Reading a nanobody interface with a TrbG/VirB9 family protein

The starting design is a 126-residue nanobody that sits with its CDR2 and CDR3 loops along a stretch of loop and strand on its target, a TrbG/VirB9 family P-type conjugative transfer protein from Pseudomonadota. All structures and binding outcomes here come from computation, and none has been measured.

Target sequence: LIIGYRIGARGRHAPAWTPERVFDDGSKTYIQFAPDLGTTEAPPLFVIGENKQAELVNYRVQGRYYVIDRLISVAELRLGSKKQEVVRIERQRDGRS

Starting nanobody: EVQLQASGGGLVQAGGSLRLSCAASGRTSSIEVMAWFRQAPGKEREFVTAIHWSTGITSYTDSVKGRFTISRDNAKNTVYLEMNSLKPEDTAVYYCATFTNAKGYQFSDESVYDYWGQGTQVTVSS

Predicted starting complex, target first:
Amino acid sequence: LIIGYRIGARGRHAPAWTPERVFDDGSKTYIQFAPDLGTTEAPPLFVIGENKQAELVNYRVQGRYYVIDRLISVAELRLGSKKQEVVRIERQRDGRS
Amino acid sequence: EVQLQASGGGLVQAGGSLRLSCAASGRTSSIEVMAWFRQAPGKEREFVTAIHWSTGITSYTDSVKGRFTISRDNAKNTVYLEMNSLKPEDTAVYYCATFTNAKGYQFSDESVYDYWGQGTQVTVSS
Repeated sequence: LIIGYRIGARGRHAPAWTPERVFDDGSKTYIQFAPDLGTTEAPPLFVIGENKQAELVNYRVQGRYYVIDRLISVAELRLGSKKQEVVRIERQRDGRS
Repeated sequence: EVQLQASGGGLVQAGGSLRLSCAASGRTSSIEVMAWFRQAPGKEREFVTAIHWSTGITSYTDSVKGRFTISRDNAKNTVYLEMNSLKPEDTAVYYCATFTNAKGYQFSDESVYDYWGQGTQVTVSS
């Protein structure tokens, strides 16, 4: 089974807190951050539904990981109020990408 | 050091509407999530809805989607729960709650919430 995730900044520059890696085990999703950045500016995670509306998703922080007890098709990490930094995460299941 | 005051409960006939309020005071700048939980007689307290304080992004338990709306008034540090098309199974004590020290957003898990209001009774008659 080959599952990939695309991680992309929505702005001009990738935030310093951009995840290093996203992966899943078929039931849980893991978002891996750099070890030295995960404790001071933890970006909130939201899932994006088929209607393109954001919703809260349950996740917990375990070290430098966010752990989500479900699979996610599209999600965004959004940090900041006025100049919001956004990183989009998309699950890829085509096997070749 | 966040205090929550819930209000707006009452008796209403099935199909009716109510609006609950939860006013926050104290160190409100640290609030991450505000939520409503409810506890029916003889049942465990359950998650109803939550709103992310800074973005207004929400989530709802399935049984209330389309009928309940959570909203926030920034100037008053208050969240509201608009309850429409009420059913007898909505009868419960409704509690507002918040957490301020996020170790993630397990917003449907009551154990992560640091501060709780005292609750307000909603009774829906058939």

Numbering runs sequentially along each chain, not by an antibody scheme. In the nanobody's CDR2, H52, I57 and S59 gather around target L56, while T58 pairs backbones with it. In CDR3, K103 and Y105 form backbone hydrogen bonds with target V61 and Y59, and F107 and S108 engage target N58. Each candidate mutates the incumbent, the best nanobody so far, beginning with this one.

Q: The first candidate carries G104→L, Y105→F and F107→V. G104 grazes target Y59 and V61, Y105 rests on target P44 and Y59, and F107 covers target L56, V57 and N58. Is the predicted effect on affinity positive, negative or null?

A: Strongly negative, most likely. No reliable pose emerges. Valine may cover too little of the surface beneath F107, but the three mutations cannot be separated.

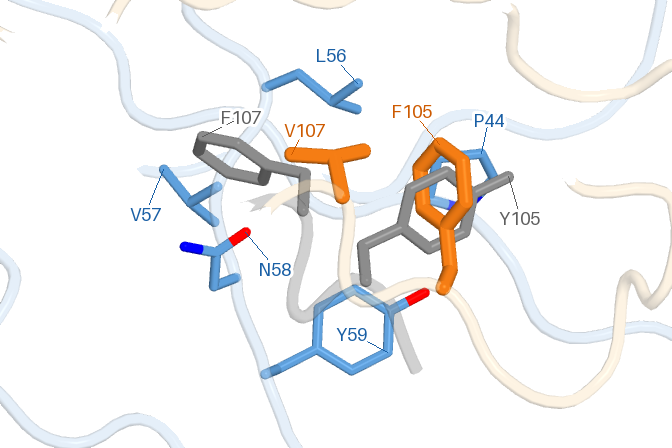
Y105→F and F107→V near target P44, L56 and Y59, with old side chains gray, new ones orange and target residues blue. Throughout, dashed lines are the polar contacts of just the one model drawn; some don't hold up in repeat predictions, and the text doesn't count them.

Q: Does a candidate with S59→T, Y105→N and S108→R outperform the incumbent? S59 touches target L56, Y105 lies against target P44 and Y59, and S108 hydrogen-bonds to target N58.

A: No, it is predicted to underperform badly, and its placement is uncertain. Arginine may be too long to reproduce serine's close polar contact.

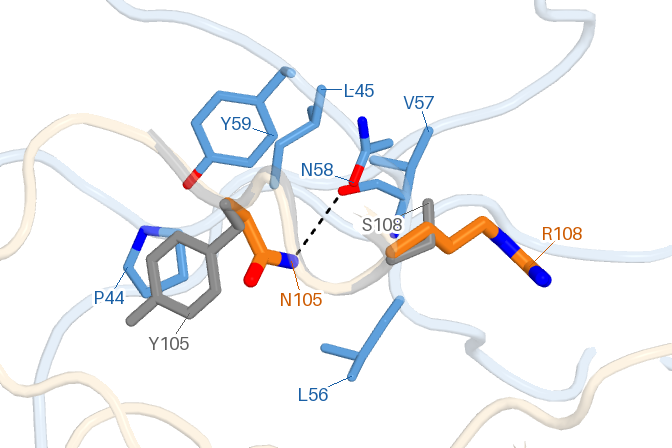
Y105→N and S108→R beside target P44, N58 and Y59.

Q: I57 nestles against target F46, A54, E55 and L56, and S108 bonds to target N58. May I ask whether I57→K with S108→Y is bad news for binding?

A: Yes, very bad news in the prediction, with no trustworthy pose. A charge in a largely nonpolar patch and a ring replacing a small hydroxyl side chain are both plausible liabilities.

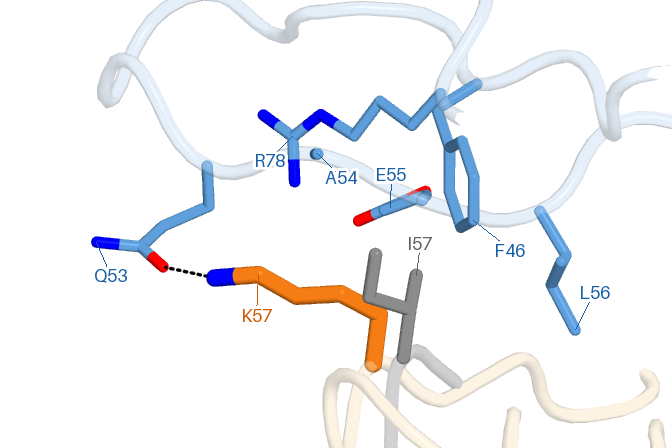
I57→K among target F46, A54, E55 and L56.

Q: I57 and S59 share target L56, while Y105 contacts target P44 and Y59. Frankly, do I57→L, S59→L and Y105→K hurt binding?

A: Yes, predicted binding suffers severely, and the complex is poorly defined. Leucine keeps position 57 greasy but branches differently, so shape could matter, as could either companion mutation.

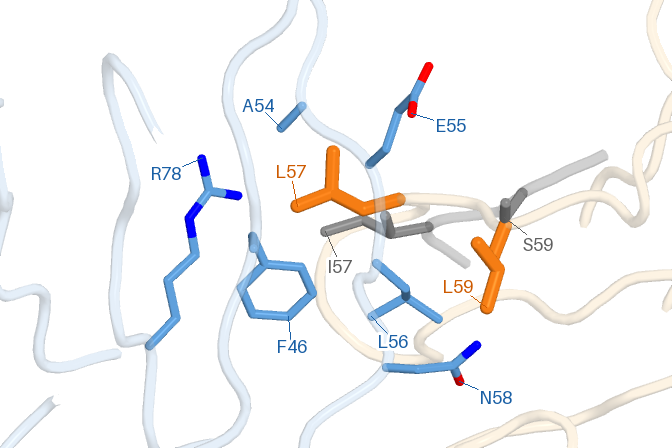
I57→L and S59→L around target F46, A54 and L56.

Q: How would you rate H52→M, S59→Y and Y105→I for affinity? H52 meets target F46 and L56, S59 meets target L56, and Y105 meets target P44 and Y59.

A: Probably very negative: the model finds no convincing arrangement. Tyrosine at 59 might crowd target L56, though no contacts confirm this.

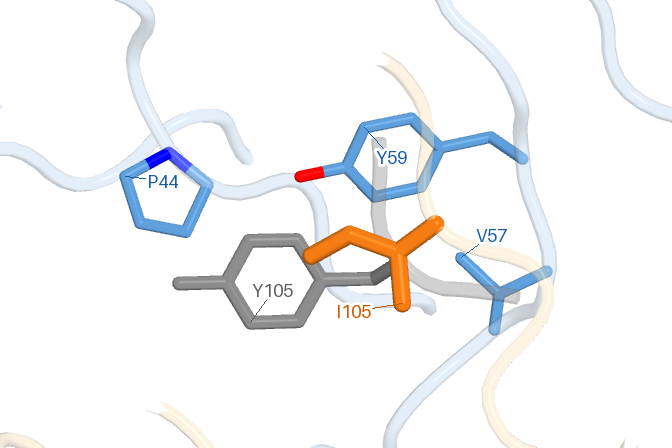
Y105→I near target P44, V57 and Y59, overlaid on the earlier pose.

Q: H52 and F107 both lean on target L56, and Y105 on target P44 and Y59. Does H52→L with Y105→Q and F107→H beat the incumbent?

A: No, it is expected to fall far short, lacking a dependable pose. Histidine keeps a ring at 107, but its polarity may suit target L56 and V57 poorly.

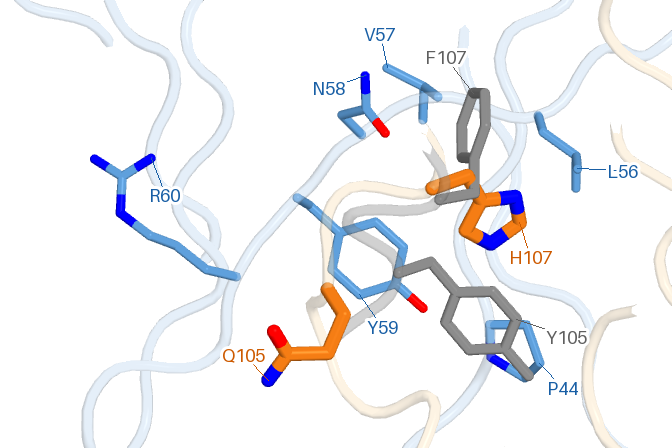
F107→H and Y105→Q near target L56, V57 and Y59, overlaid on the earlier pose.

Q: Y105 pairs backbones with target Y59 and touches target P44, while S108 hydrogen-bonds to target N58. Would Y105→R with S108→T be bad news?

A: No, it is predicted good news, and this candidate becomes the incumbent. R105 gives up target P44 but keeps its backbone bond and packing with target Y59, so an aromatic ring is not essential here. T108 retains both hydrogen bonds to target N58 and now also packs against it. Threonine's extra methyl plausibly adds contact without sacrificing the hydroxyl, although neither mutation is tested alone.

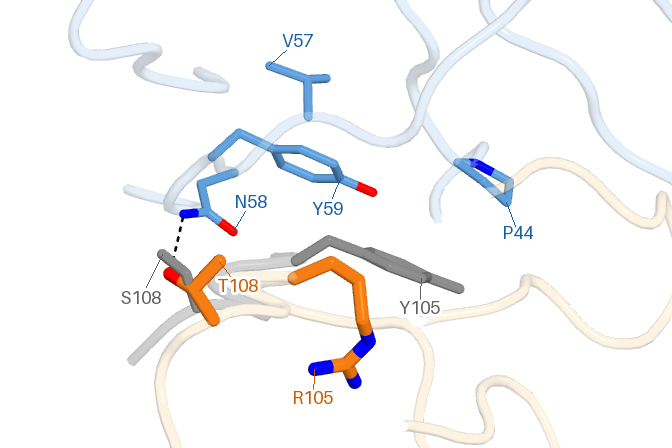
Y105→R and S108→T beside target P44, N58 and Y59.

Q: A50 only brushes target L56, and T108 bonds to and rests on target N58. Plainly put, do A50→L and T108→A harm binding?

A: Yes, modelled binding drops steeply, with no settled pose. Alanine removes the hydroxyl at 108, and leucine may overfill the space at 50.

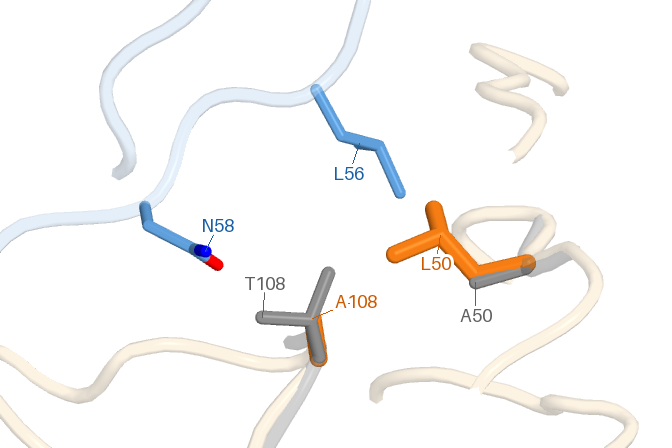
T108→A and A50→L by target L56 and N58, overlaid on the earlier pose.

Q: Rate A50→L, R105→D and T108→M as positive, negative or null. The old residues meet target L56 (lightly), Y59 and N58, respectively.

A: Heavily negative, by prediction, and no credible complex forms. As in the previous candidate, leucine at 50 accompanies loss of the hydroxyl at 108, so those effects stay entangled. Aspartate also reverses the charge at 105.

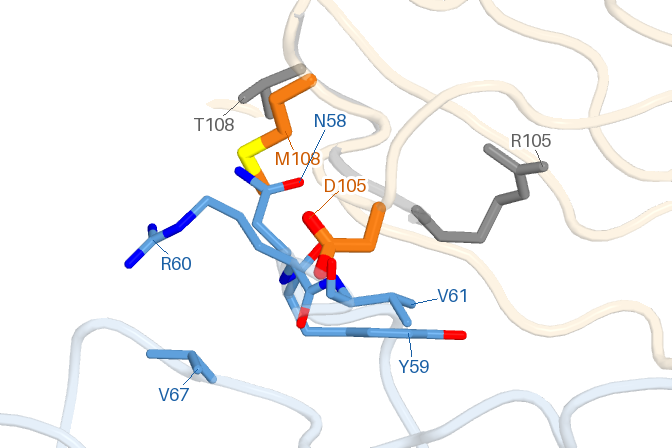
R105→D and T108→M near target N58, Y59 and R60, overlaid on the earlier pose.

Q: G104 skims target Y59 and V61, F107 covers target L56 and V57, and T108 bonds to target N58. Do G104→L, F107→W and T108→I improve on the incumbent?

A: No, the computed result is much worse, with an unresolved pose. Isoleucine keeps threonine's branching but lacks its hydroxyl, and tryptophan may be oversized.

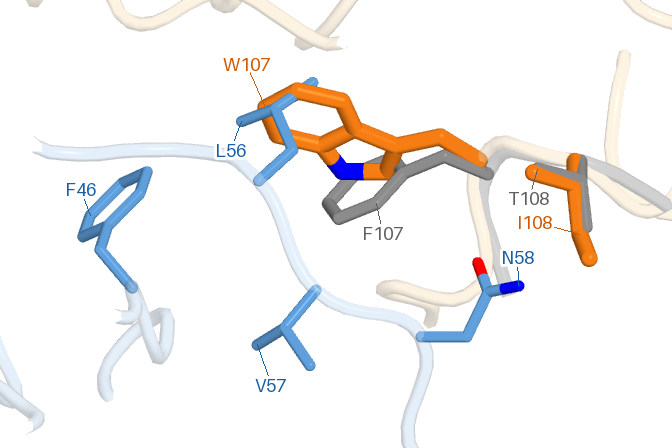
F107→W and T108→I near target L56, V57 and N58, overlaid on the earlier pose.

Q: Might R105→K with F107→L be bad news? R105 lies along target Y59, and F107 against target L56 and V57.

A: Yes, the predicted loss is large, and the docking is unreliable. Preserving positive charge at 105 and nonpolar character at 107 is apparently not enough; one or both may need a particular shape.

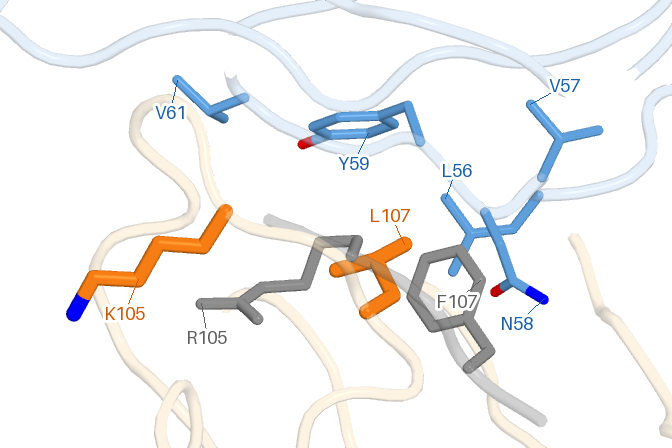
F107→L and R105→K along target L56, V57 and Y59.

Q: T58 pairs backbones with target L56, G104 grazes target Y59 and V61, and Q106 spans target N58, Y59 and R60. In short, does binding suffer with T58→V, G104→A and Q106→D?

A: Yes, predicted binding falls sharply, leaving no clear pose. Aspartate might seem a natural partner for target R60, but it is shorter than glutamine and may lose packing. The cause remains open.

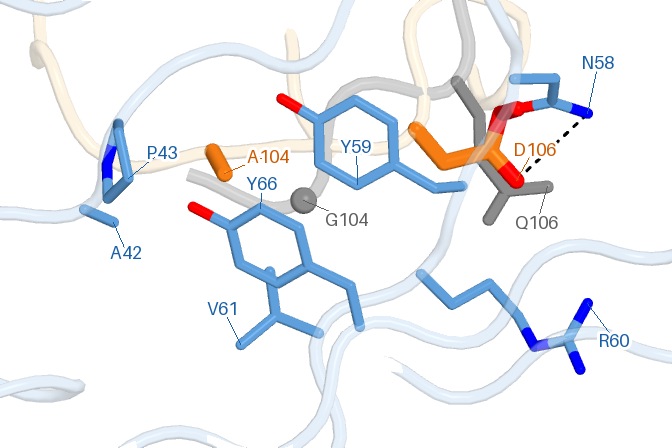
Q106→D and G104→A near target Y59, R60 and V61.

Q: What rating do I57→V, Q106→R and F107→M earn for affinity? I57 touches target F46 and A54 through L56, Q106 touches target N58 through R60, and F107 touches target L56 and V57.

A: A very negative one, most likely, as no firm pose appears. Both nonpolar side chains shrink, and arginine could be repelled by target R60.

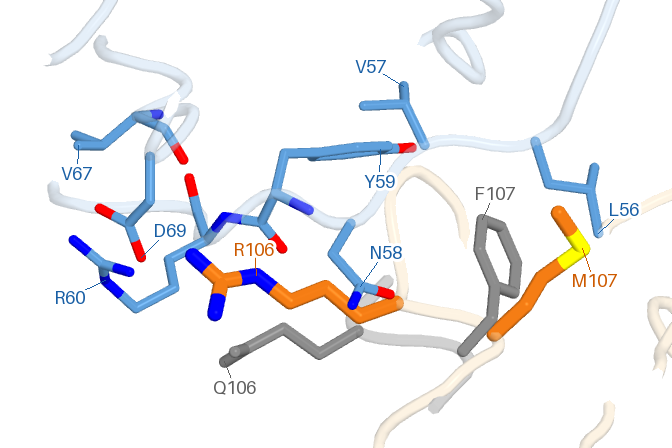
Q106→R and F107→M near target L56, V57 and R60, overlaid on the earlier pose.

Q: V33, in CDR1, has no steady target contact, while H52 rests on target F46 and L56. Does V33→I with H52→D outperform the incumbent?

A: Yes, it is predicted to bind better and takes over as incumbent. I33 reaches target L56, presumably through its extra carbon, whereas D52 only brushes that residue. The new nonpolar contact may offset the smaller side chain at 52, but the contacts do not explain why aspartate would help.

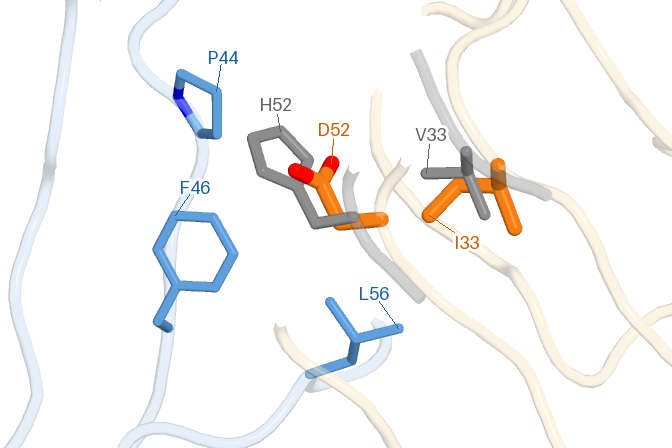
H52→D and V33→I near target P44, F46 and L56.

Q: D52 grazes target L56, S59 presses against it, and F107 covers target L56 through N58. Could you say whether D52→S, S59→P and F107→Y are bad news?

A: Yes, seriously so in the model, which cannot place the nanobody with confidence. Proline could distort the backbone beside T58, which bonds to the target, and tyrosine brings a hydroxyl to a mostly nonpolar contact.

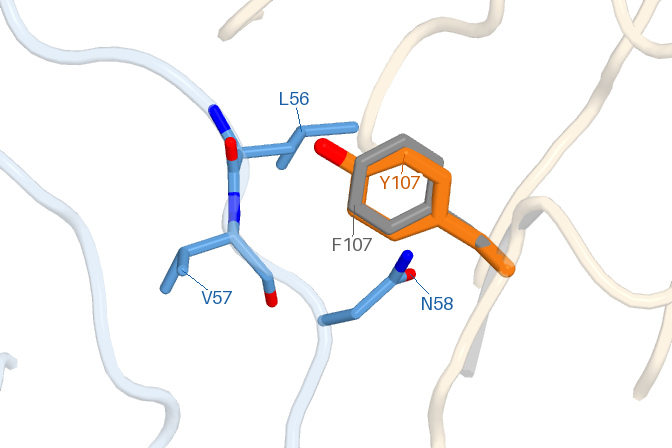
F107→Y near target L56, V57 and N58, overlaid on the earlier pose.

Q: I33, I57 and F107 all contact target L56, with I57 also reaching target F46. Honestly, is binding worse with I33→L, I57→F and F107→V?

A: Yes, far worse by prediction, and the pose is doubtful. All three stay hydrophobic, which suggests that fit around target L56 matters beyond greasiness.

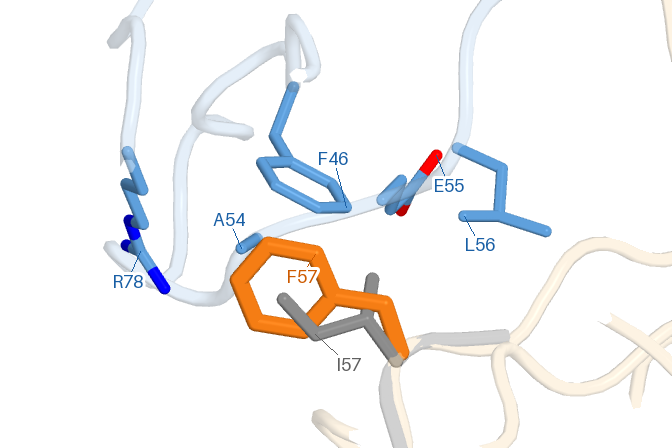
I57→F among target F46, A54 and L56, overlaid on the earlier pose.

Q: Positive, negative or null: how do A50→S, R105→N and T108→S affect affinity? A50 skims target L56, R105 lies on target Y59, and T108 engages target N58.

A: Very negative, most likely, with no stable placement. Serine supports the bonds to target N58 in the starting design, so suspicion leans toward the shortened side chain at 105 or the new polarity at 50.

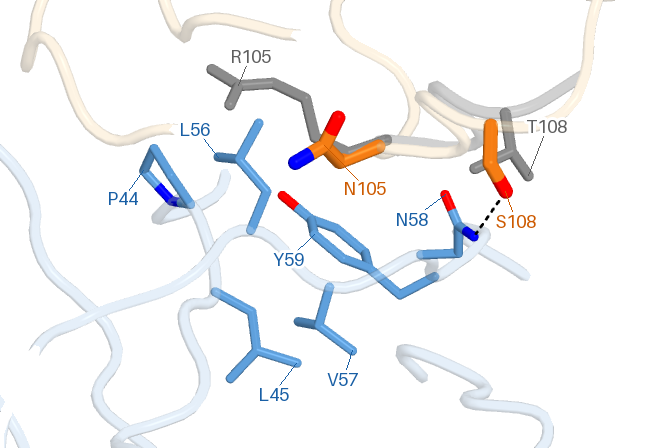
R105→N and T108→S beside target V57, N58 and Y59.

Q: In the incumbent, A102 makes no steady contact, K103 only grazes target V61, and G104 brushes target Y59 and V61. Do A102→K, K103→R and G104→L outperform it?

A: Yes, predicted binding improves, making this the incumbent. K102 reaches target A42, R103 packs on target V61 and pairs backbones with it, and Q106 gains a backbone bond to target Y59. L104 scarcely touches the target. The trio may settle CDR3 against the target strand, though credit cannot be divided. G104→L also appears in two much poorer candidates, so their losses need not be its doing.

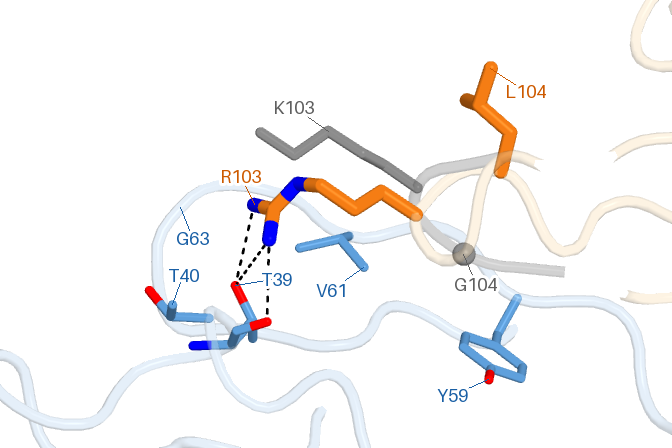
K103→R and G104→L near target T39, Y59 and V61.

Q: T55 touches target F46, I57 fills the patch of target F46, A54, E55 and L56, and R105 lies on target Y59. Would T55→I, I57→G and R105→Q be bad news?

A: Yes, the predicted decline is large. I55 contacts target F46 and R78, and Q105 keeps its hold on target Y59 while adding a hydrogen bond to the target V57 backbone. I33 packs on target L56 and Q106 on target N58. However, G57 merely grazes target A54 and L56, Q106 loses its backbone pairing and packing with target Y59, and T108 loses its backbone bond to target N58. The emptied patch and loosened CDR3 probably outweigh the additions.

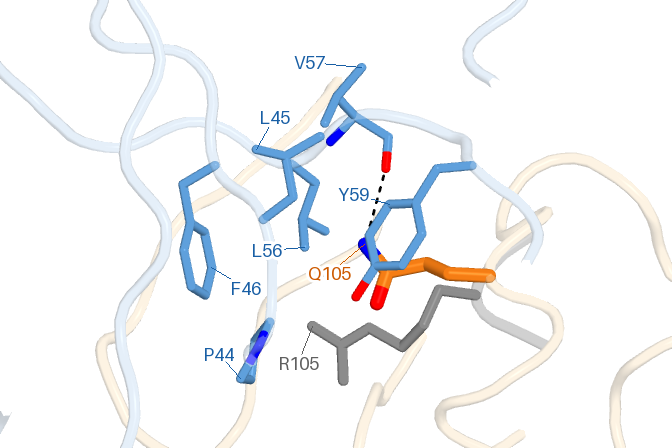
R105→Q near target P44, V57 and Y59.

The best design overall is the incumbent carrying V33→I, H52→D, A102→K, K103→R, G104→L, Y105→R and S108→T. It has a confidently modelled interface and is predicted to bind far better than the start.

Final nanobody: EVQLQASGGGLVQAGGSLRLSCAASGRTSSIEIMAWFRQAPGKEREFVTAIDWSTGITSYTDSVKGRFTISRDNAKNTVYLEMNSLKPEDTAVYYCATFTNKRLRQFTDESVYDYWGQGTQVTVSS

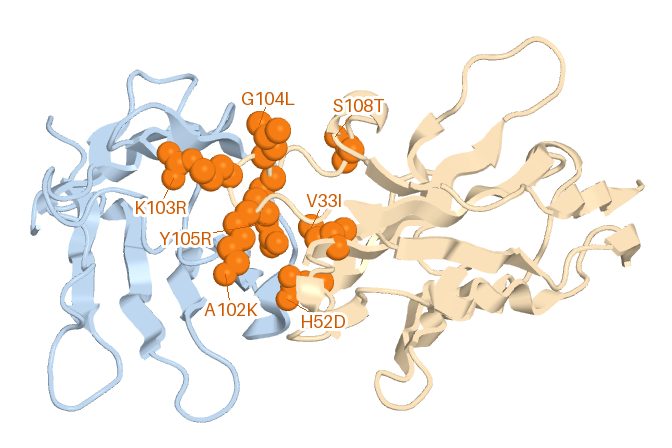
The whole final complex, with the target pale blue, the nanobody pale orange and side chains differing from the start as orange spheres.

The predictions favor a binder that follows the target from L56 to V61 with backbone hydrogen bonds, supplied here by nanobody T58, F107, T108, R105, Q106 and R103. Around target F46 and L56 they favor closely fitted nonpolar side chains, notably I57 and F107, with small neighbors at 50 and 59. In the final model, nanobody D52 and T55 also rest on target F46, while I33 is no longer a steady contact. Target N58 appears to want a small hydroxyl side chain, threonine or serine, at 108. Long side chains at 102, 103, 105 and 106 suit the surface formed by target A42 and Y59 through V61.

The predictions discourage replacing I57 or F107, even conservatively, enlarging S59, or removing the hydroxyl at 108. Every candidate doing so fares much worse, but each carries other mutations too, so these cautions are inferences from combinations.